The target is (S)-ureidoglycine aminohydrolase cupin domain-containing protein, from Micrococcales.

Target sequence: MNQQHHVAALRPLERDLGERSPKPTAVTDGMLEASDSLWGRAGLDVGYWECTPGRFTATRDGYTEICQILSGRVSIEVEGEAPVTLEAGDTLVMPSGWRGVWTVHETVRKLYVIVDDAPAP

Starting minibinder: MSKAERRARQLDSLLRHNGAENAEQVLENFLEAIGIDPDDLTDEEYDRIIDEVYEEFIKKGFQ

A model of the two together, with the target as the first chain:
Amino acid sequence: MNQQHHVAALRPLERDLGERSPKPTAVTDGMLEASDSLWGRAGLDVGYWECTPGRFTATRDGYTEICQILSGRVSIEVEGEAPVTLEAGDTLVMPSGWRGVWTVHETVRKLYVIVDDAPAP
Amino acid sequence: MSKAERRARQLDSLLRHNGAENAEQVLENFLEAIGIDPDDLTDEEYDRIIDEVYEEFIKKGFQ
């Protein structure tokens, strides 16, 4: 028998995401990140992520991320495009194959949804 | 959700946010951050964990 349960996360800016650790793709010394999954299933993860100021490179290979900035301020750079600056309330979609550079101006926290690519036939 | 399950989900999220090519560095940084000294593992144990993390989290996702 399947039971359907919901998961609610109240006051997301007060949530403790756990221990921060150095971000491997950072080009700025001392950047720390933390992430905590709220809920997930095969091919789908919903959670929160945070990172301290600095620049880092990022890729999404094999999955798409939909996220909303909850606090902080970041600029997104993709080769050949003008930078975009995001603040609380703004949404960013990074489709599979995306690559770019993040510049974190103020410690950022985001809600994210990561969706795996469909398996090849 | 158990503490171990939460740790696995935190690690998987960090792997996805840093890419598979950085899996070893992600794991080392995470273990140290939660108070686990990677040097307390034998070289074989450490290598096995790295291989399993790459296979389980990067290739399989949350299946």
């Amino acid at each position: 028998m399947n039971q359907q349960h919901h998961v609610a996360a109240l006051r997301p800016l007060e949530r403790d995401l756990g221990e921060r650790s150095p971000k491997p793709t950072a080009v700025t010394d001392g950047m720390l990140e933390a992430s905590d999954s709220l809920w997930g299933r095969a091919g789908l993860d919903v959670g929160y992520w945070e990172c301290t100021p600095g620049r880092f490179t990022a890729t999404r290979d094999g999955y798409t991320e939909i996220c909303q900035i909850l606090s902080g301020r970041v600029s997104i750079e993709v080769e050949g495009e003008a930078p975009v600056t995001l603040e609380a309330g703004d949404t960013l979609v990074m489709p599979s194959g995306w690559r770019g550079v993040w510049t974190v101006h103020e410690t950022v926290r985001k809600l994210y949804v990561i969706v795996d690519d469909a398996p090849a036939p | 959700m158990s503490k171990a399950e939460r740790r696995a989900r935190q690690l998987d999220s960090l792997l996805r946010h840093n890419g598979a090519e950085n899996a070893e560095q992600v794991l080392e940084n995470f273990l140290e951050a939660i108070g686990i000294d990677p040097d307390d593992l034998t070289d074989e144990e450490y290598d096995r964990i790295i291989d399993e993390v790459y296979e389980e989290f990067i290739k399989k996702g949350f299946q």

Every structure and binding outcome here is a computed prediction, with no affinity measurement behind it.

## Round 1: H17Q

Q: Does H17Q reduce the binder's affinity for the target?

A: Yes, the predicted affinity falls sharply. In the binder's first helix, H17 packs against the target's W49, K110 and Y112, hydrogen bonds to K110, and uses its backbone to bond to K23. Glutamine keeps only the W49 contact. The pose shifts, and the binder's R6, R7 and R9 lose polar contacts too, suggesting that the ring helps seat this helix. The starting design remains the baseline, the best design so far.

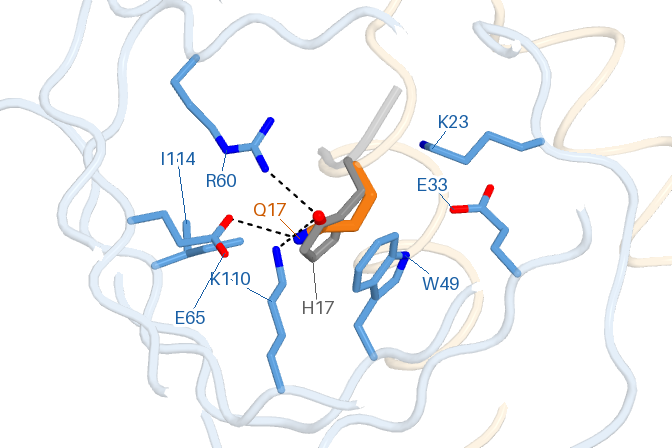
H17Q near the target's W49, R60, E65 and K110, with the old side chain in gray, the new one in orange and target residues in blue. Only one of the repeated predictions is pictured each time, with dashes for its possible hydrogen bonds; some don't hold up in repeat predictions, and the text doesn't count them.

## Round 2: R9K, R16Q, N22K, N29L

Q: Do R9K, R16Q, N22K and N29L together sacrifice binding strength?

A: Yes, predicted binding is far weaker, and the set is dropped. In the baseline's first helix, R9 hydrogen bonds to the target's S37, while R16 lies against Y63 and I114 and forms a salt bridge with D116. The binder's loop residue N22 touches the target's P24, and N29 in the second helix bonds to the backbone of P22. Glutamine lacks the charge for that salt bridge, and leucine's side chain cannot hydrogen bond. Either could matter, but the variant has no reliable pose to examine.

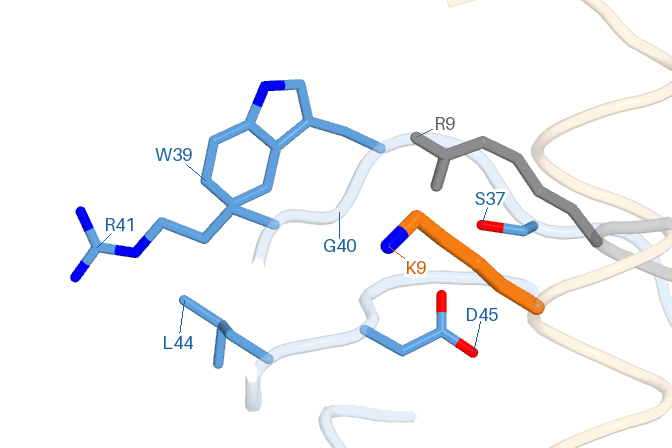
R9K overlaid on the baseline's pose, near the target's S37, W39 and D45.

## Round 3: Q10R

Q: Which binds more tightly, the Q10R variant or the baseline?

A: The baseline does, according to the prediction, so it stays. Q10, in the first helix, packs on the target's D36 and hydrogen bonds to the backbone of L17. Arginine adds a salt bridge with D36 but bonds to the backbone of D16 instead, and the binder's R6 loses its own bond there. The two arginines may be competing for the same partners.

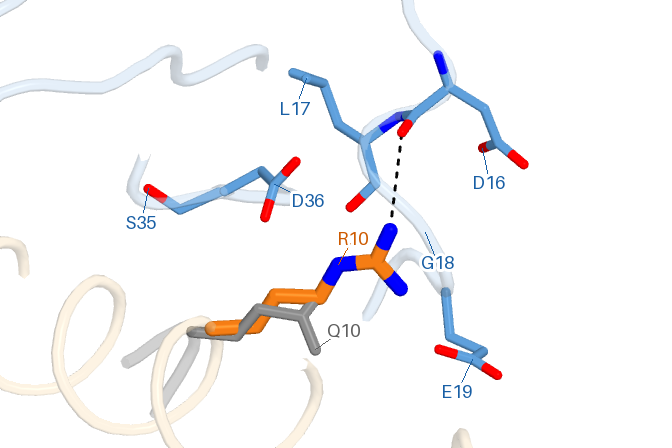
Q10R beside the target's D16, L17 and D36.

## Round 4: D12W, H17Q, K59N, G61P

Q: Does combining D12W, H17Q, K59N and G61P leave binding unchanged?

A: No, predicted binding goes up, and this becomes the baseline. D12W removes a first-helix negative charge that sat near the target's D45, though the tryptophan only grazes that residue. Q17 still packs on the target's W49 and now hydrogen bonds to R60, E65 and K110. In the binder's tail, position 59 has no lasting contact either way, and position 61 trades a faint touch on the target's D116 for one on A42.

The binder's S13 also gains contacts with the target's S35 and D36, while R9 loses its bond to S37. Relief of charge repulsion is a plausible contributor, but no substitution can take sole credit. H17Q fared badly alone, so its effect appears to depend on its company.

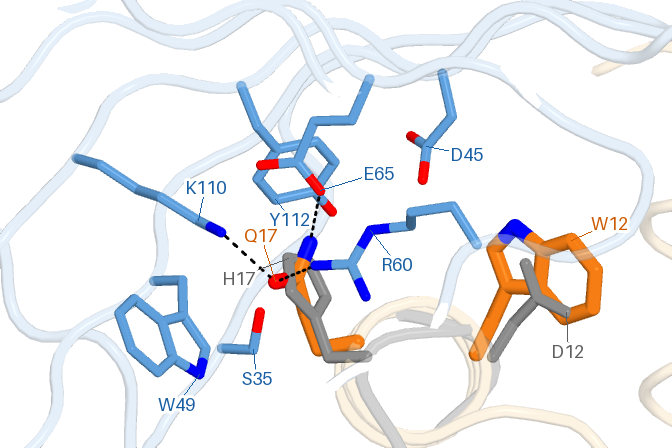
H17Q and D12W with the target's D45, W49, R60, E65 and K110.

## Round 5: L11F

Q: Is L11F worth synthesizing if the goal is tighter binding?

A: Probably not, as predicted binding is about the same. Position 11 belongs to the first helix, but neither leucine nor phenylalanine makes steady contact with the target. The larger ring seems to have nothing to grip, and L11 stays.

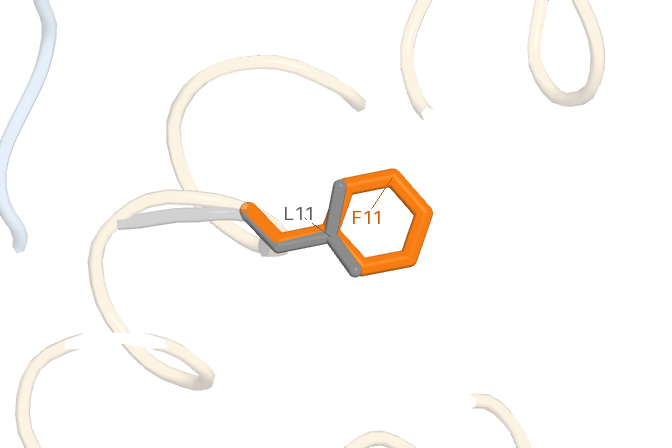
L11F, with no target residue close enough to draw.

## Round 6: Q25L

Q: Does Q25L lower the binder's affinity?

A: No, the modelled affinity holds roughly level. Glutamine and leucine both rest against the target's P24 from the second helix. Proline's ring offers a small nonpolar surface that either side chain can apparently cover. The baseline keeps Q25.

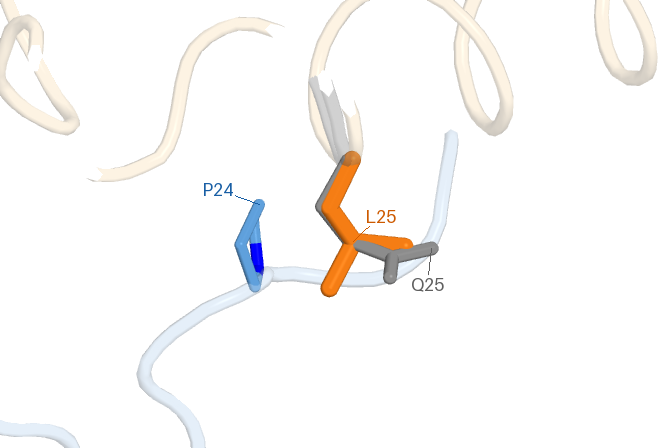
Q25L next to the target's P24.

## Round 7: R16L, V26Y, I34N, P61F

Q: Do R16L, V26Y, I34N and P61F cost binding strength?

A: Yes, the predicted loss is large, and none is kept. Leucine cannot reproduce R16's salt bridge with the target's D116, and asparagine is a smaller, polar replacement for I34, which packs on the target's E19 from the second helix. The other two substitutions put bulky rings where the binder only brushed the target's P24 and A42. With no trustworthy pose for the variant, these remain possible causes.

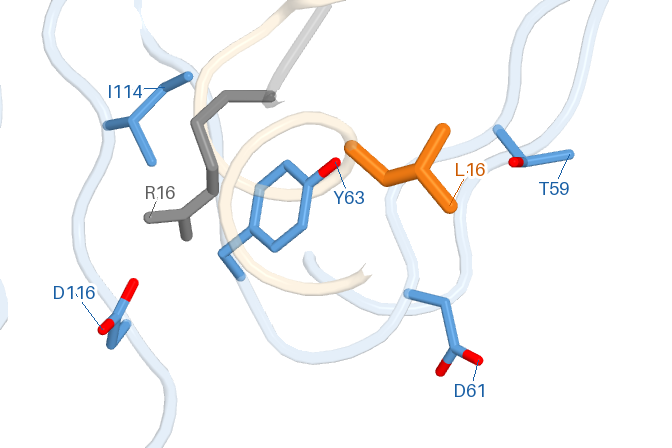
R16L overlaid on the baseline's pose, near the target's Y63, I114 and D116.

## Round 8: L15K

Q: Between L15K and the baseline, which holds the target more tightly?

A: Neither; they look equivalent in the prediction. Both side chains just skim the target's Y63 from the first helix, which may explain why adding a charge matters so little. The binder's R7 loses its salt bridge with the target's E19 at no evident net cost. L15 is retained.

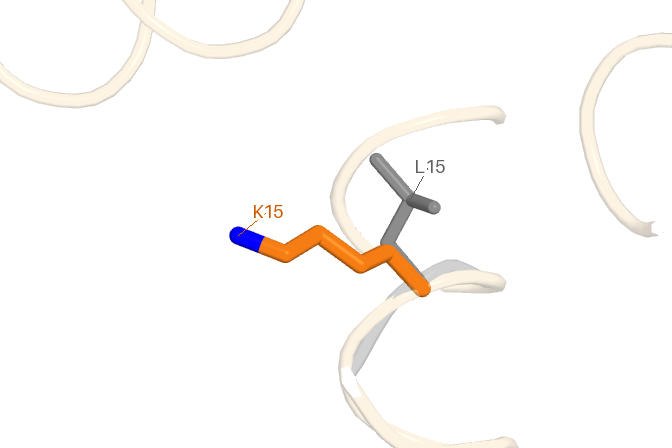
L15K, with no target residue near enough to show.

## Round 9: N18M, V26S, I34V, Q63K

Q: Is binding unchanged by N18M, V26S, I34V and Q63K?

A: No, predicted binding drops steeply, and the baseline stands. N18, in the first helix, hydrogen bonds to the target's K23 and E33 and packs on P24. Methionine is poorly suited to those polar partners. V26S and I34V shrink second-helix side chains near the target's P24 and E19, while the binder's terminal Q63 has no steady contact to lose. N18M is a reasonable suspect, but it is not tested alone and the variant cannot be placed with confidence.

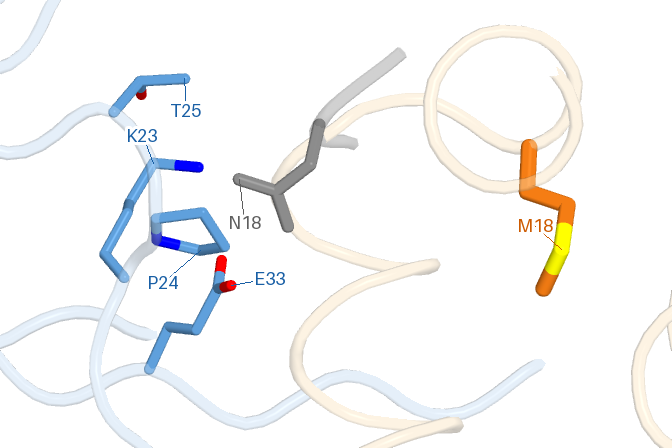
N18M overlaid on the baseline's pose, beside the target's K23, P24 and E33.

## Round 10: R16A

Q: Is R16A worth making for tighter binding?

A: No, it is predicted to bind far worse, so R16 stays. Alanine gives up the packing on the target's Y63 and I114, the backbone hydrogen bond to Y63 and the salt bridge with D116. The pose moves, and the binder's R6, R7 and S13 lose contacts as well. This single substitution suggests that R16 is an anchor, with a long stem for the nonpolar surface and a positive tip for the acid beside it.

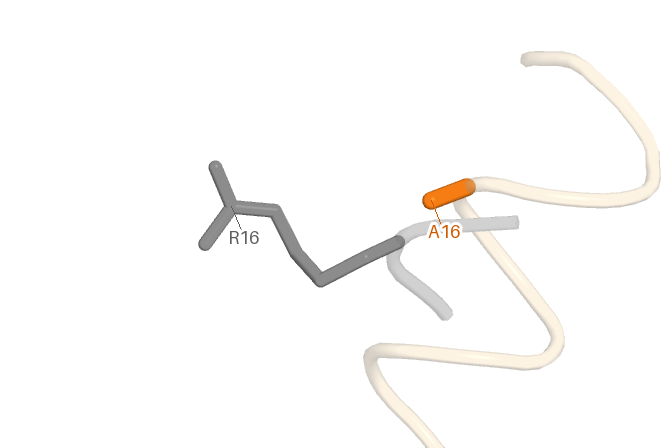
R16A with the old binder overlaid on the new pose and no target residue close enough to draw.

## Round 11: S13L, R16M, N18P, F62Y

Q: Do S13L, R16M, N18P and F62Y reduce affinity?

A: Yes, the computed affinity is much lower, and the set is discarded. Leucine lacks the hydroxyl with which S13 bonds to the target's S35 and Y112. Methionine lacks R16's charge, and proline removes N18's amide and may distort the first helix. F62Y adds a hydroxyl to a tail residue that packs on the target's W39, G40 and R41. No dependable pose emerges, and the four effects cannot be separated.

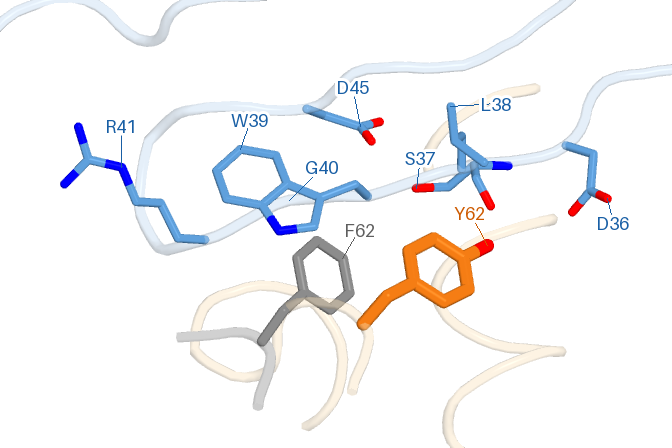
F62Y overlaid on the baseline's pose, near the target's W39, G40 and R41.

## Round 12: I58R

Q: Does I58R give up binding strength?

A: No, predicted strength improves, and I58R joins the baseline. In the third helix, isoleucine only grazes the target's A42. Arginine reaches toward G43 and D116 too, but just as lightly. A positive charge near D116 may help, though no salt bridge appears and the contacts do not fully explain the gain.

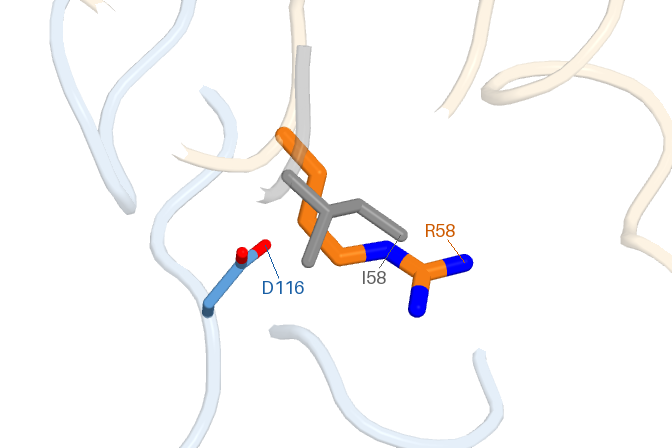
I58R near the target's D116.

## Round 13: Q25E, R58Y, N59G, K60E

Q: Which binds more tightly, the baseline or a variant with Q25E, R58Y, N59G and K60E?

A: The baseline is predicted to, and it carries on. The binder's E25 still packs on the target's P24, and Y58 packs on A42 and hydrogen bonds to D116, firmer contacts than arginine made. Positions 59 and 60 lose their faint contacts around the target's R41 and A42. The set also makes the binder more negative, which may be unfavorable against the target's acidic residues, but the contacts point to no clear cause.

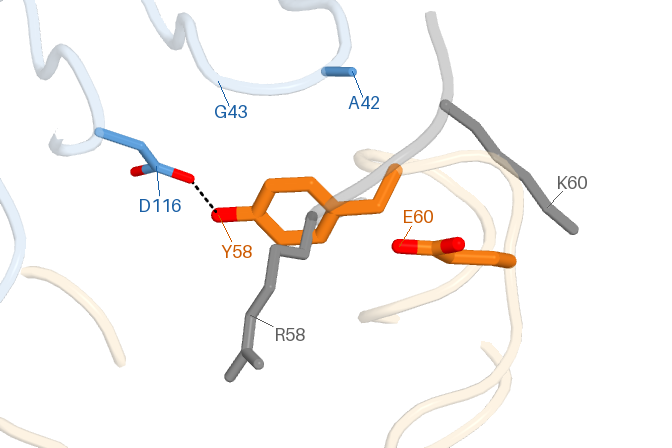
R58Y and K60E with the target's A42, G43 and D116.

## Round 14: R9L, Q10Y, N22H, V26M

Q: Do R9L, Q10Y, N22H and V26M leave binding as it is?

A: No, predicted binding falls a long way, and all four are set aside. In the baseline, R9 and Q10 hydrogen bond to the target's backbone at L38 and L17, respectively. Leucine has no side-chain donor, and tyrosine has a very different shape from glutamine. The binder's N22 and V26 make only glancing contact around the target's P24. The first-helix changes look likelier to matter, but no credible pose is available to check.

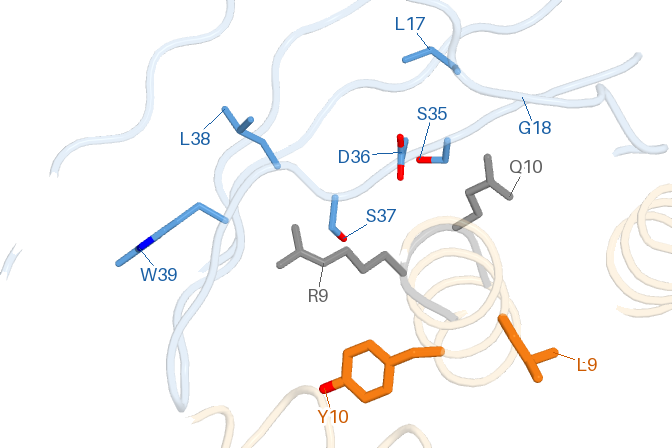
Q10Y and R9L overlaid on the baseline's pose, near the target's L17, D36 and L38.

## Round 15: Q17E

Q: Would Q17E be worth synthesizing for tighter binding?

A: No, it is expected to bind worse, and Q17 is kept. Glutamate preserves the packing on the target's W49 and forms salt bridges with R60 and K110. It also puts a negative charge beside the target's E65, to which glutamine could donate a hydrogen bond. This pocket of mixed charges seems to prefer a neutral group that can both donate and accept.

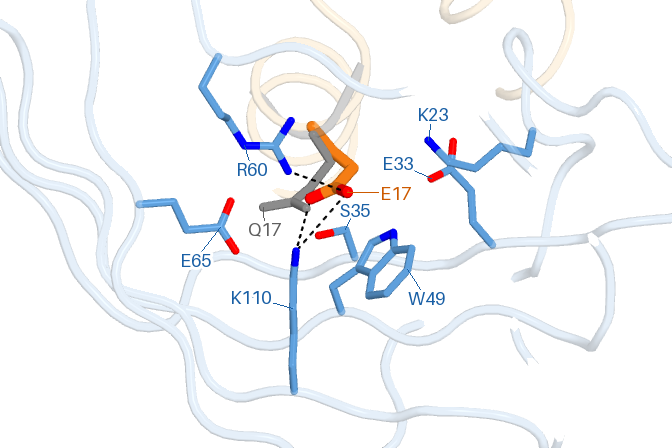
Q17E among the target's W49, R60, E65 and K110.

## Round 16: E24R

Q: Does E24R reduce affinity for the target?

A: No, it raises the predicted affinity, and it is adopted. Neither side chain at this second-helix position makes steady contact with the target, though the binder's Q17 gains packing on the target's Y112. The charge reversal might act at a distance or subtly adjust the helices; the contacts leave this unresolved.

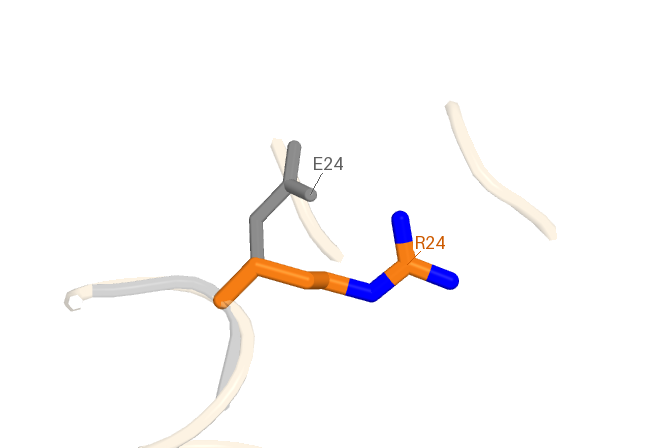
E24R, with no target residue close enough to display.

## The final design

The best design carries D12W, H17Q, E24R, I58R, K59N and G61P. It is predicted to bind far better than the start, with a confidently modelled interface.

Final sequence: MSKAERRARQLWSLLRQNGAENARQVLENFLEAIGIDPDDLTDEEYDRIIDEVYEEFRNKPFQ

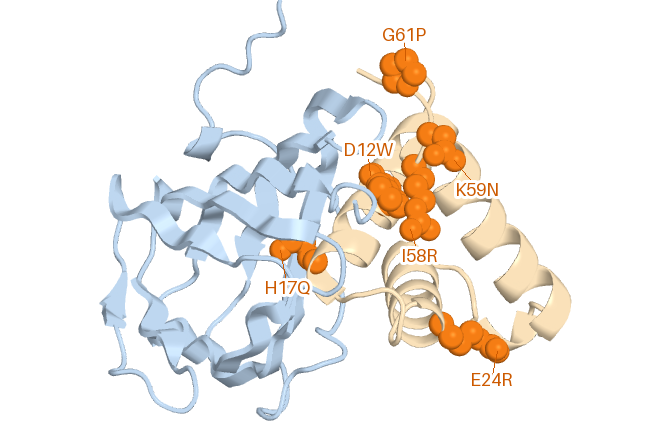
The whole final complex, with the target in pale blue, the binder in pale orange and side chains that differ from the start as orange spheres.

## What this target wants

The predictions favor a first helix that matches polar partners closely. The clearest requirement is arginine at binder position 16, which in the final design packs on the target's Y63 and I114 and pairs with D45 and D116. At binder position 17, they favor a neutral hydrogen-bonding side chain facing the target's W49, R60, E65 and K110. Histidine is preferred in the starting design, while glutamine works alongside the other round 4 substitutions.

Binder Q10 is favored over arginine beside the target's D36. The binder's small S13 and polar N18 make hydrogen bonds worth preserving, though neither is tested alone. Its L14 packs on the target's E33 and S35, the second helix covers the loop from E19 to P24, and F62 lies against S37, W39 and G40.

Away from these main contacts, the predictions favor arginine at binder positions 24 and 58, while the single substitutions at 11, 15 and 25 make little difference. They argue against stripping away R16, replacing several interface hydrogen-bonding residues at once, and placing an acid beside the target's E65 or, less certainly, D45.